# Single-residue variants of a nanobody against a bacterial toxin

The target is a bacterial toxin: MAFYWNEDKNKQLKNQRAISFERIVVAIEEGHLIDVFENPNKEKYQNQLIMIVDIDGYAVCVPCVKEDNGDYFLKTLFPSRKYTKVYDLGGNK

The starting binder is a nanobody, numbered sequentially along its chain: EVQLVESGGRLVRTGGSLRLSCAASGFTVSRYNMGWFRQAPGKEREVVAAIAAFNDITWHADFVKGRFTISRDNAKNTVYLQMNSLKPEDTAVYYCAAKEPGSGGGRFDGDYWGQGTQVTVSS

This is the structural model for those sequences.
């Protein structure tokens, strides 16, 4: 299974949020994938999954699409205070 | 009605192998976060391994890494725990659990639990 993404989006995320898709892949490999669920807005986001990844004790939501070959296209990422509390992650001390 | 039924636990010698099975009914195992947990007498229940909903991404606790492997057979609606190089400290009741994706709480918790299967590893 491989992860891939739009590199212009990755550069944008690095600049705006100081988090890259590479950082997400490393965290998943280190066992920090917390949850995966279907995007609740199925009318607009068919076949889109949301990965919740623990980055240094903070929940990062990663919308993605699973391809037929089993690879994952990572669309974006955003940190979430809500999900940090929902999953009781330790980043807020 | 949701049911999880573990099987395969028995007495084995140190260094032996064992495969546990968790047959699910009332839901589809590929749509849930599935996990194996264990509890020895007088100890807290601890997560052993997990497999994420919708994909094959797995997690294994450090104390079993390289020895135990979680897997999922969607056609049989069953989750397995392959246990190799067993040690006396692996002696416990092993539980299968399912966690509804996106439901929150602790990341190694469960919404539905089986009754458990006893694994005993002798010297």
């Amino acid at each position: 299974m491989a992860f891939y993404w739009n590199e212009d989006k990755n550069k944008q995320l690095k600049n705006q949020r100081a988090i890259s898709f590479e950082r997400i892949v490393v965290a998943i490999e280190e066992g920090h994938l917390i949850d995966v669920f279907e995007n609740p807005n199925k009318e607009k986001y068919q076949n889109q999954l949301i990965m919740i990844v623990d980055i240094d004790g903070y929940a990062v939501c990663v919308p993605c699409v699973k391809e037929d070959n089993g690879d994952y296209f990572l669309k974006t990422l955003f940190p979430s205070r809500k999900y940090t509390k929902v999953y009781d992650l330790g980043g807020n001390k | 009605e949701v049911q999880l039924v573990e099987s395969g636990g028995r007495l084995v010698r140190t260094g032996g192998s064992l495969r546990l099975s968790c047959a699910a009914s009332g839901f589809t195992v590929s749509r849930y976060n599935m996990g194996w947990f264990r509890q020895a007498p007088g100890k807290e229940r601890e997560v052993v391994a997990a497999i994420a909903a919708f994909n094959d991404i797995t997690w294994h606790a450090d104390f079993v890494k390289g020895r135990f492997t979680i897997s999922r057979d969607n056609a049989k609606n069953t989750v397995y725990l392959q246990m190799n190089s067993l040690k006396p400290e692996d002696t416990a009741v092993y539980y299968c659990a399912a966690k509804e994706p996106g439901s929150g709480g602790g990341r190694f918790d469960g919404d539905y639990w089986g009754q458990g299967t006893q694994v005993t590893v002798s010297s």

Every structure and binding outcome here comes from prediction, and none has been measured.

1. The first change is R31Y, in the binder's CDR1, and predicted binding is greatly reduced. R31 forms a salt bridge with target E38 and lies near the like charge of target K42. The tyrosine variant cannot be placed reliably on the target, so its contacts offer no explanation, although the ring may be hard to accommodate. The starting design remains the running best.

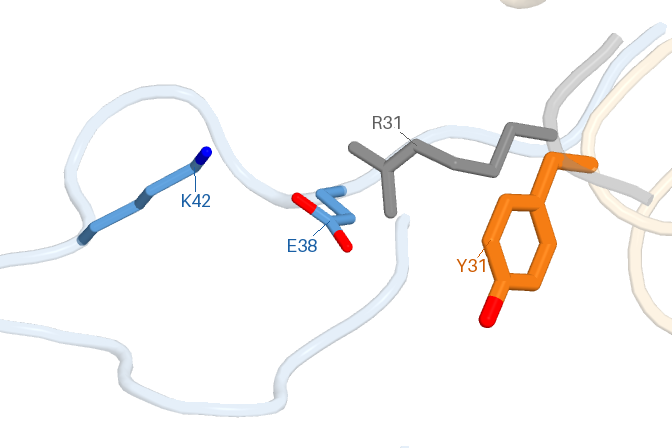
Binder change R31Y beside target E38 and K42, with the old side chain in gray, the new one in orange and target residues in blue. These views use one predicted model apiece and draw its polar contacts as dashes; the text follows the consensus of the predictions, so the two can differ.

2. S103D, in CDR3, leaves predicted binding essentially unchanged. Serine and aspartate both only graze target D35, which suggests that the added negative charge is too peripheral to matter. The change is not kept.

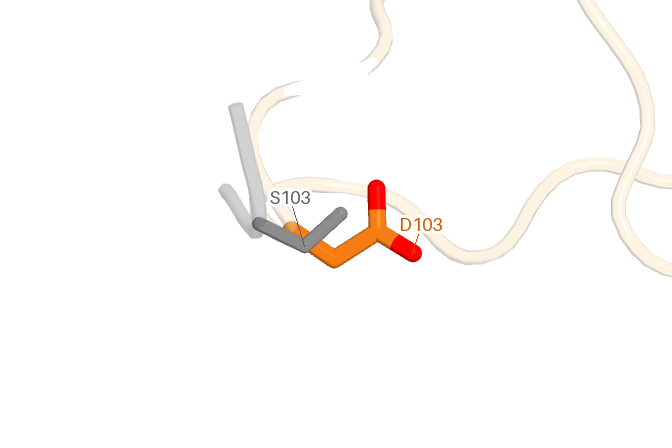
Binder change S103D, with no target residue near enough to be drawn.

3. With G106R, also in CDR3, predicted binding is improved, and this variant becomes the running best. The glycine brushes target Y87, while the arginine has no consistent partner. Its binder neighbour R107, however, gains a hydrogen bond to the backbone of target G31. The benefit may be indirect, with the replacement of a flexible glycine helping to position the loop.

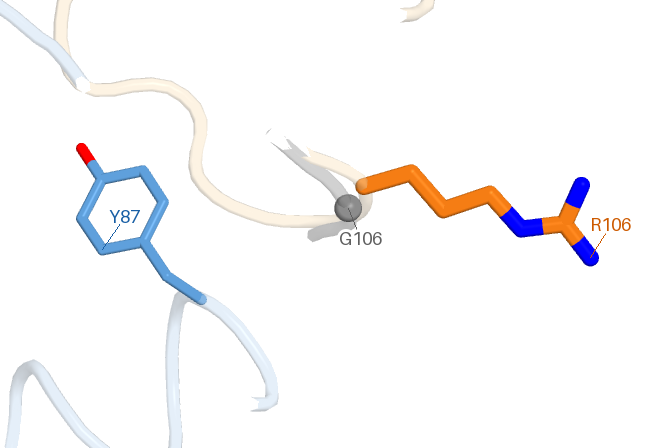
Binder change G106R beside target Y87.

4. This step makes I57T in CDR2, and predicted binding is reduced. Isoleucine rests against a hydrophobic group of target residues, M1, I28 and L33, of which threonine reaches only L33. The smaller, more polar side chain probably covers this patch less well, and I57 stays.

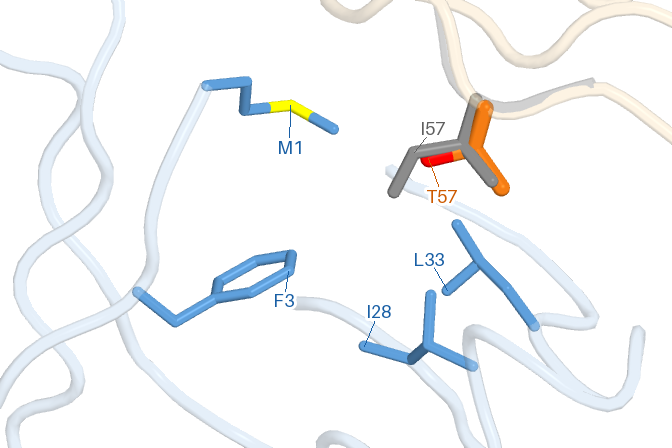
Binder change I57T with target M1, F3, I28 and L33.

5. After the CDR2 change F54H, predicted binding is sharply reduced. F54 lies against target V36, F37, E38 and L49, and its backbone forms a hydrogen bond to target Y72. Histidine loses both that bond and the F37 contact. Its smaller, more polar ring appears to be a poor match for this largely nonpolar strand surface, so the running best stands.

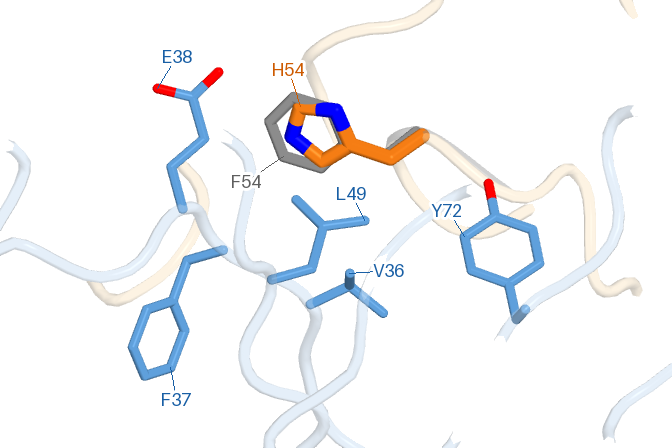
Binder change F54H with target V36, F37, E38, L49 and Y72.

6. N55T alters the adjacent CDR2 position, and predicted binding is greatly improved. Asparagine contacts target Y72, whereas threonine contacts both Y72 and V36. Elsewhere in the binder, the D56 backbone gains a hydrogen bond to target Y72, I57 reaches target F3, and R107 meets target H32. Threonine's methyl group plausibly suits the valine and helps the loop seat more closely. The running best now carries G106R and N55T.

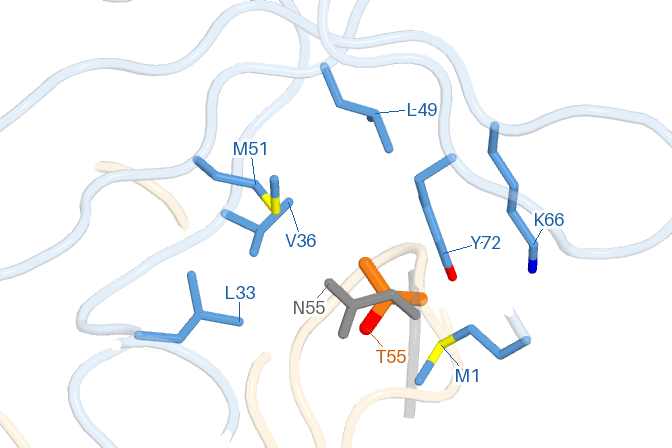
Binder change N55T with target M1, L33, V36, L49, M51, K66 and Y72.

7. For P101H, in CDR3, predicted binding is about the same. Histidine sits against target F37 as proline does, so the aromatic ring brings no new partner. The change is not carried forward.

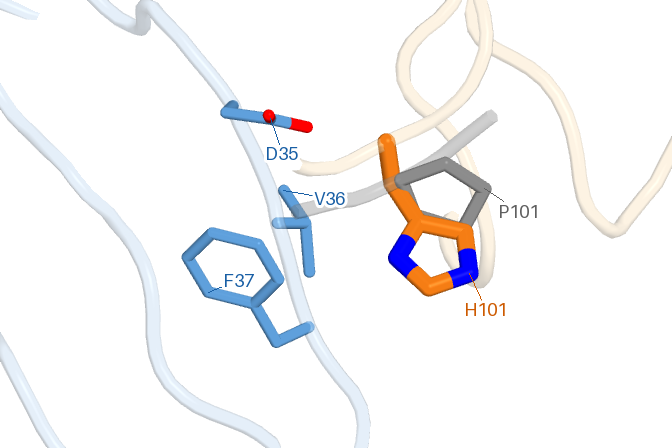
Binder change P101H with target D35, V36 and F37.

8. R31D reverses a charge in CDR1 and leaves predicted binding effectively unchanged. The salt bridge to target E38 disappears, aspartate finds no lasting contact, and binder R107 loses its contact with target H32. The salt bridge therefore seems to contribute little, and its loss is unlikely to explain step 1. The running best keeps R31.

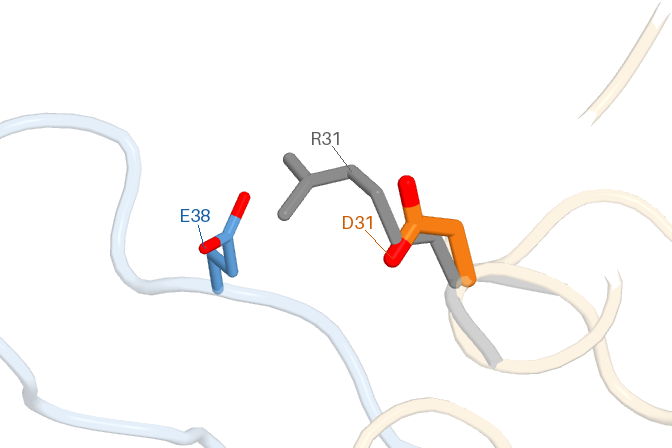
Binder change R31D beside target E38.

9. With F54E in CDR2, predicted binding is reduced, and the change is dropped. Glutamate still touches target E38 and L49 but gives up V36 and F37, and it brings a negative charge close to that of E38. Binder R107 also trades target H32 for L33. Lost hydrophobic contact and charge repulsion may both contribute.

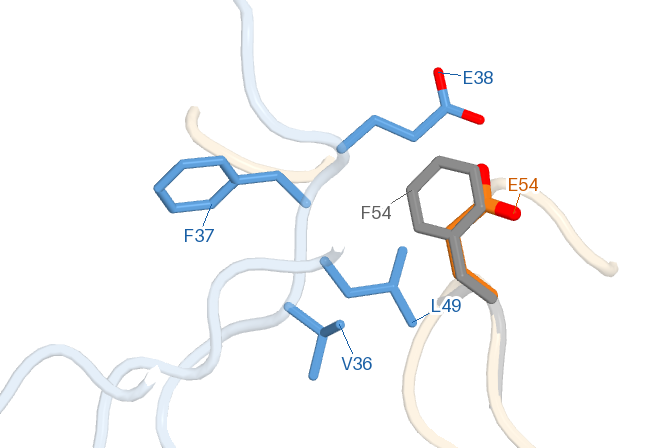
Binder change F54E with target V36, F37, E38 and L49.

10. F54Q puts a neutral amide at the same position, and predicted binding is again reduced. Like glutamate, glutamine retains target E38 and L49 while losing V36 and F37. A similar result without the charge points to the missing phenyl ring as the main cost. F54 is retained.

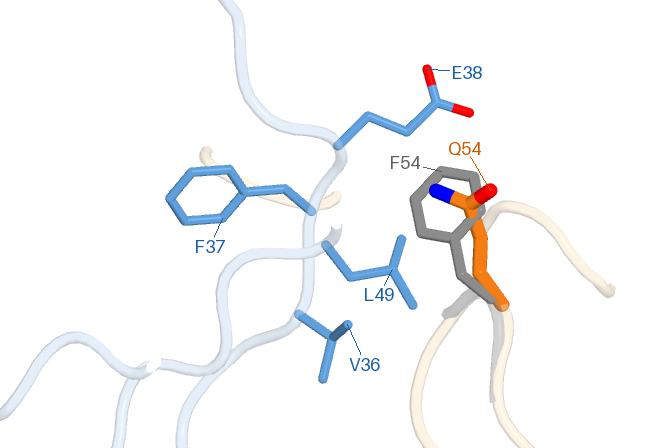
Binder change F54Q with target V36, F37, E38 and L49.

11. The next step is G104L in CDR3, for which predicted binding is reduced. Glycine makes only glancing contact with target D35, V86 and Y87. Leucine presses against V86, but the backbone hydrogen bond between binder G105 and target V86 is lost. A side chain here probably disturbs the loop shape that supports this bond, and the glycine stays.

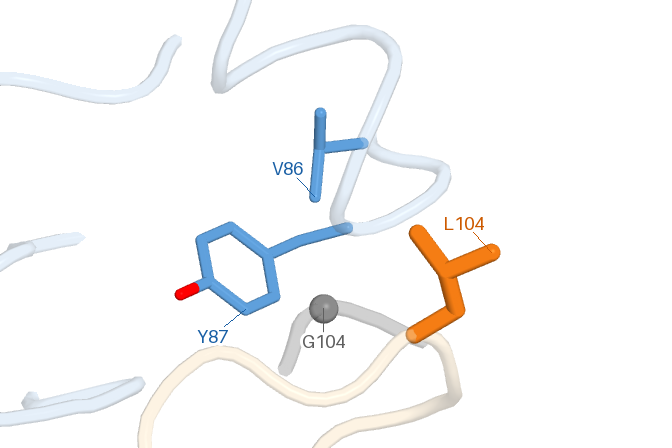
Binder change G104L with target V86 and Y87.

12. P101S, in CDR3, gives improved predicted binding and joins G106R and N55T in the running best. Serine contacts target F37 just as proline does, and binder R107 loses its contact with target H32. These contacts do not account for the gain.

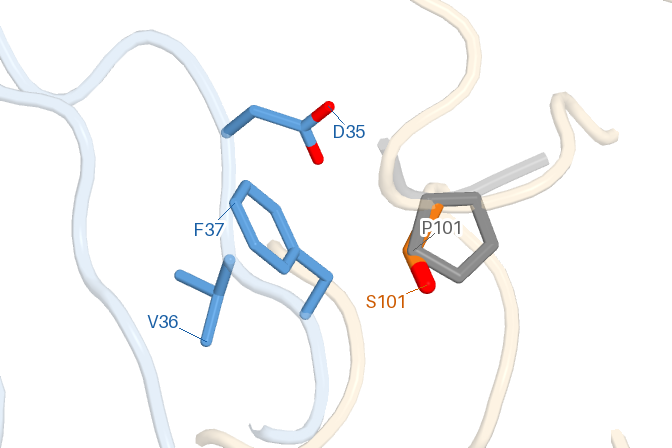
Binder change P101S with target D35, V36 and F37.

13. When T55R is made in CDR2, predicted binding is strongly reduced. Threonine fits against target V36 and Y72, while the arginine variant yields no dependable bound arrangement. A long, charged side chain may not fit a site that accepts the compact asparagine and threonine. T55 is kept.

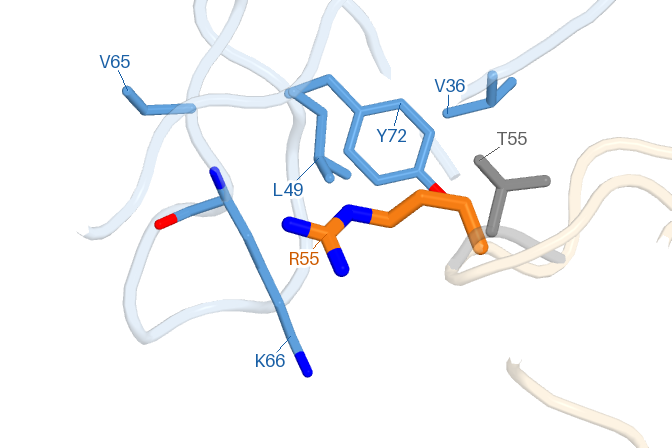
Binder change T55R with target V36, L49, V65, K66 and Y72.

14. R31T, in CDR1, makes no appreciable difference to predicted binding and is not adopted. Threonine has no stable contact with the target, so both the salt bridge to E38 and the nearness to positively charged K42 disappear. Binder R107 gains a contact with target G31. As in step 8, the salt bridge appears dispensable, here perhaps because a repulsion is removed along with it.

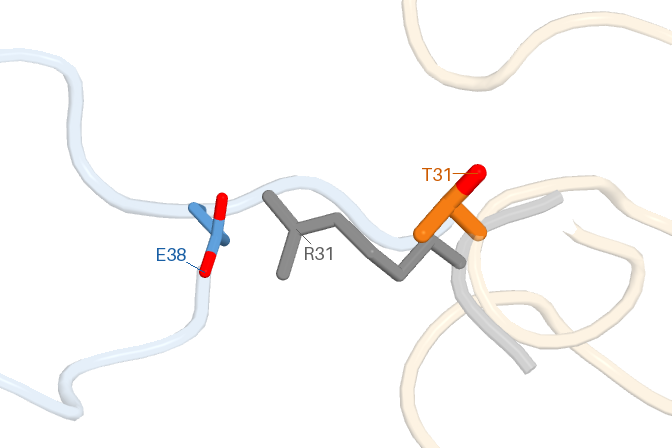
Binder change R31T beside target E38.

15. With G104W in CDR3, predicted binding is greatly reduced. In place of glycine's light contacts with target D35, V86 and Y87, tryptophan lies against target L33 and forms a backbone hydrogen bond with I34. Binder R106 also gains a hydrogen bond to the backbone of target E30. However, binder S101 leaves target F37, G105 loses its bond to target V86, and R107 loses its bond to target G31. The large ring seems to rearrange the loop at a cost that the new contacts do not repay, and the running best stands.

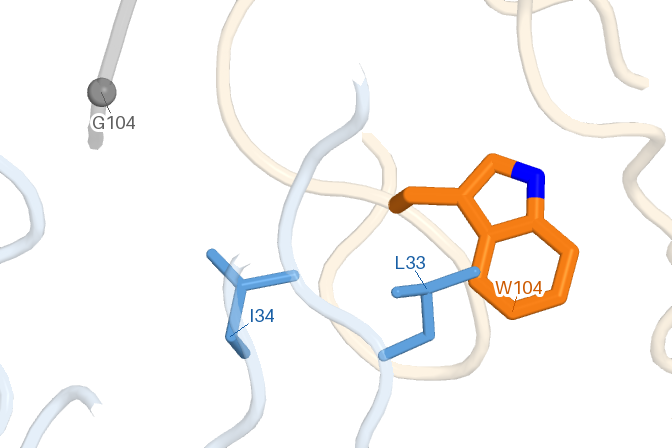
Binder change G104W with target L33 and I34, the old binder being laid onto the new pose.

16. F54D places a short acidic side chain in CDR2, and predicted binding is severely reduced. Packing against target V36, F37, E38 and L49 is lost entirely, leaving a negative charge close to E38. Aspartate probably incurs the same repulsion as glutamate without the length to keep any packing. The change is not kept.

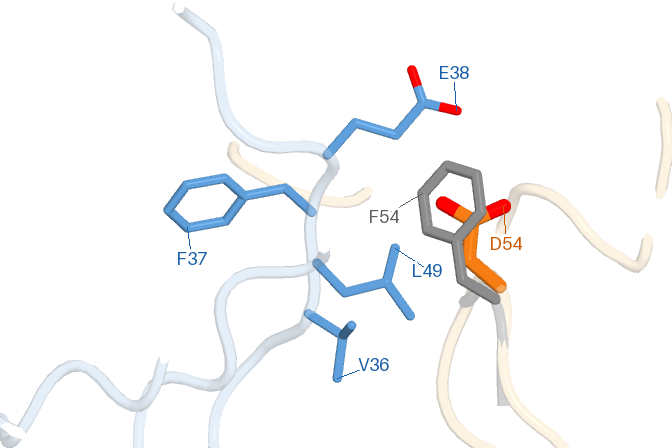
Binder change F54D with target V36, F37, E38 and L49.

The best design overall carries N55T, P101S and G106R, and its predicted binding is greatly improved over the start, with a confidently modelled interface. Its sequence is: EVQLVESGGRLVRTGGSLRLSCAASGFTVSRYNMGWFRQAPGKEREVVAAIAAFTDITWHADFVKGRFTISRDNAKNTVYLQMNSLKPEDTAVYYCAAKESGSGGRRFDGDYWGQGTQVTVSS

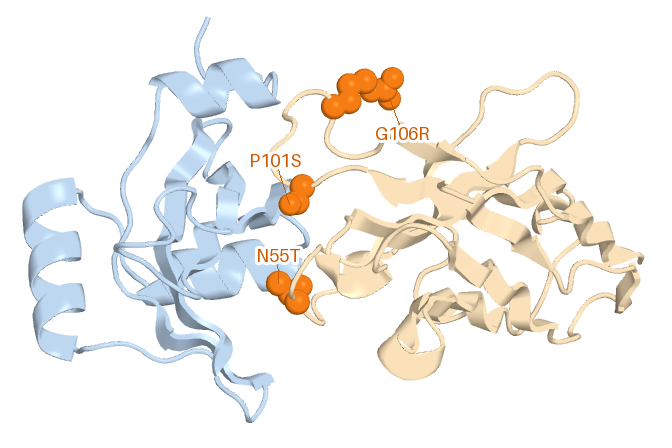
The whole final complex, with the target in pale blue, the binder in pale orange and the side chains changed by N55T, P101S and G106R as orange spheres.

The predictions favor a binder whose CDR2 covers the target's hydrophobic surface. Binder position 54 does best with phenylalanine against target V36, F37, E38 and L49, and all four polar or acidic replacements reduce predicted binding. Position 55 favors a compact threonine against target V36 and Y72, and position 57 favors isoleucine over threonine against target M1, F3, I28 and L33.

In CDR3, the predictions favor serine at 101, glycine at 104 and arginine at 106, possibly through their effects on loop shape. The modelled loop is held largely by hydrogen bonds involving backbone atoms: binder G102 to target D35, binder G105 to target V86, and binder R107 to target G31 and L33. These three binder positions are not varied, so their individual importance is untested. The same holds for binder N33, which forms a hydrogen bond to target D35, binder D56, which forms a salt bridge with target K66, and binder W59, which rests on target G31.

Binder position 31 accepts arginine, aspartate or threonine, and position 103 accepts serine or aspartate. The predictions argue against tyrosine at 31, polar or acidic side chains at 54, arginine at 55, a small polar side chain at 57 and bulk at 104.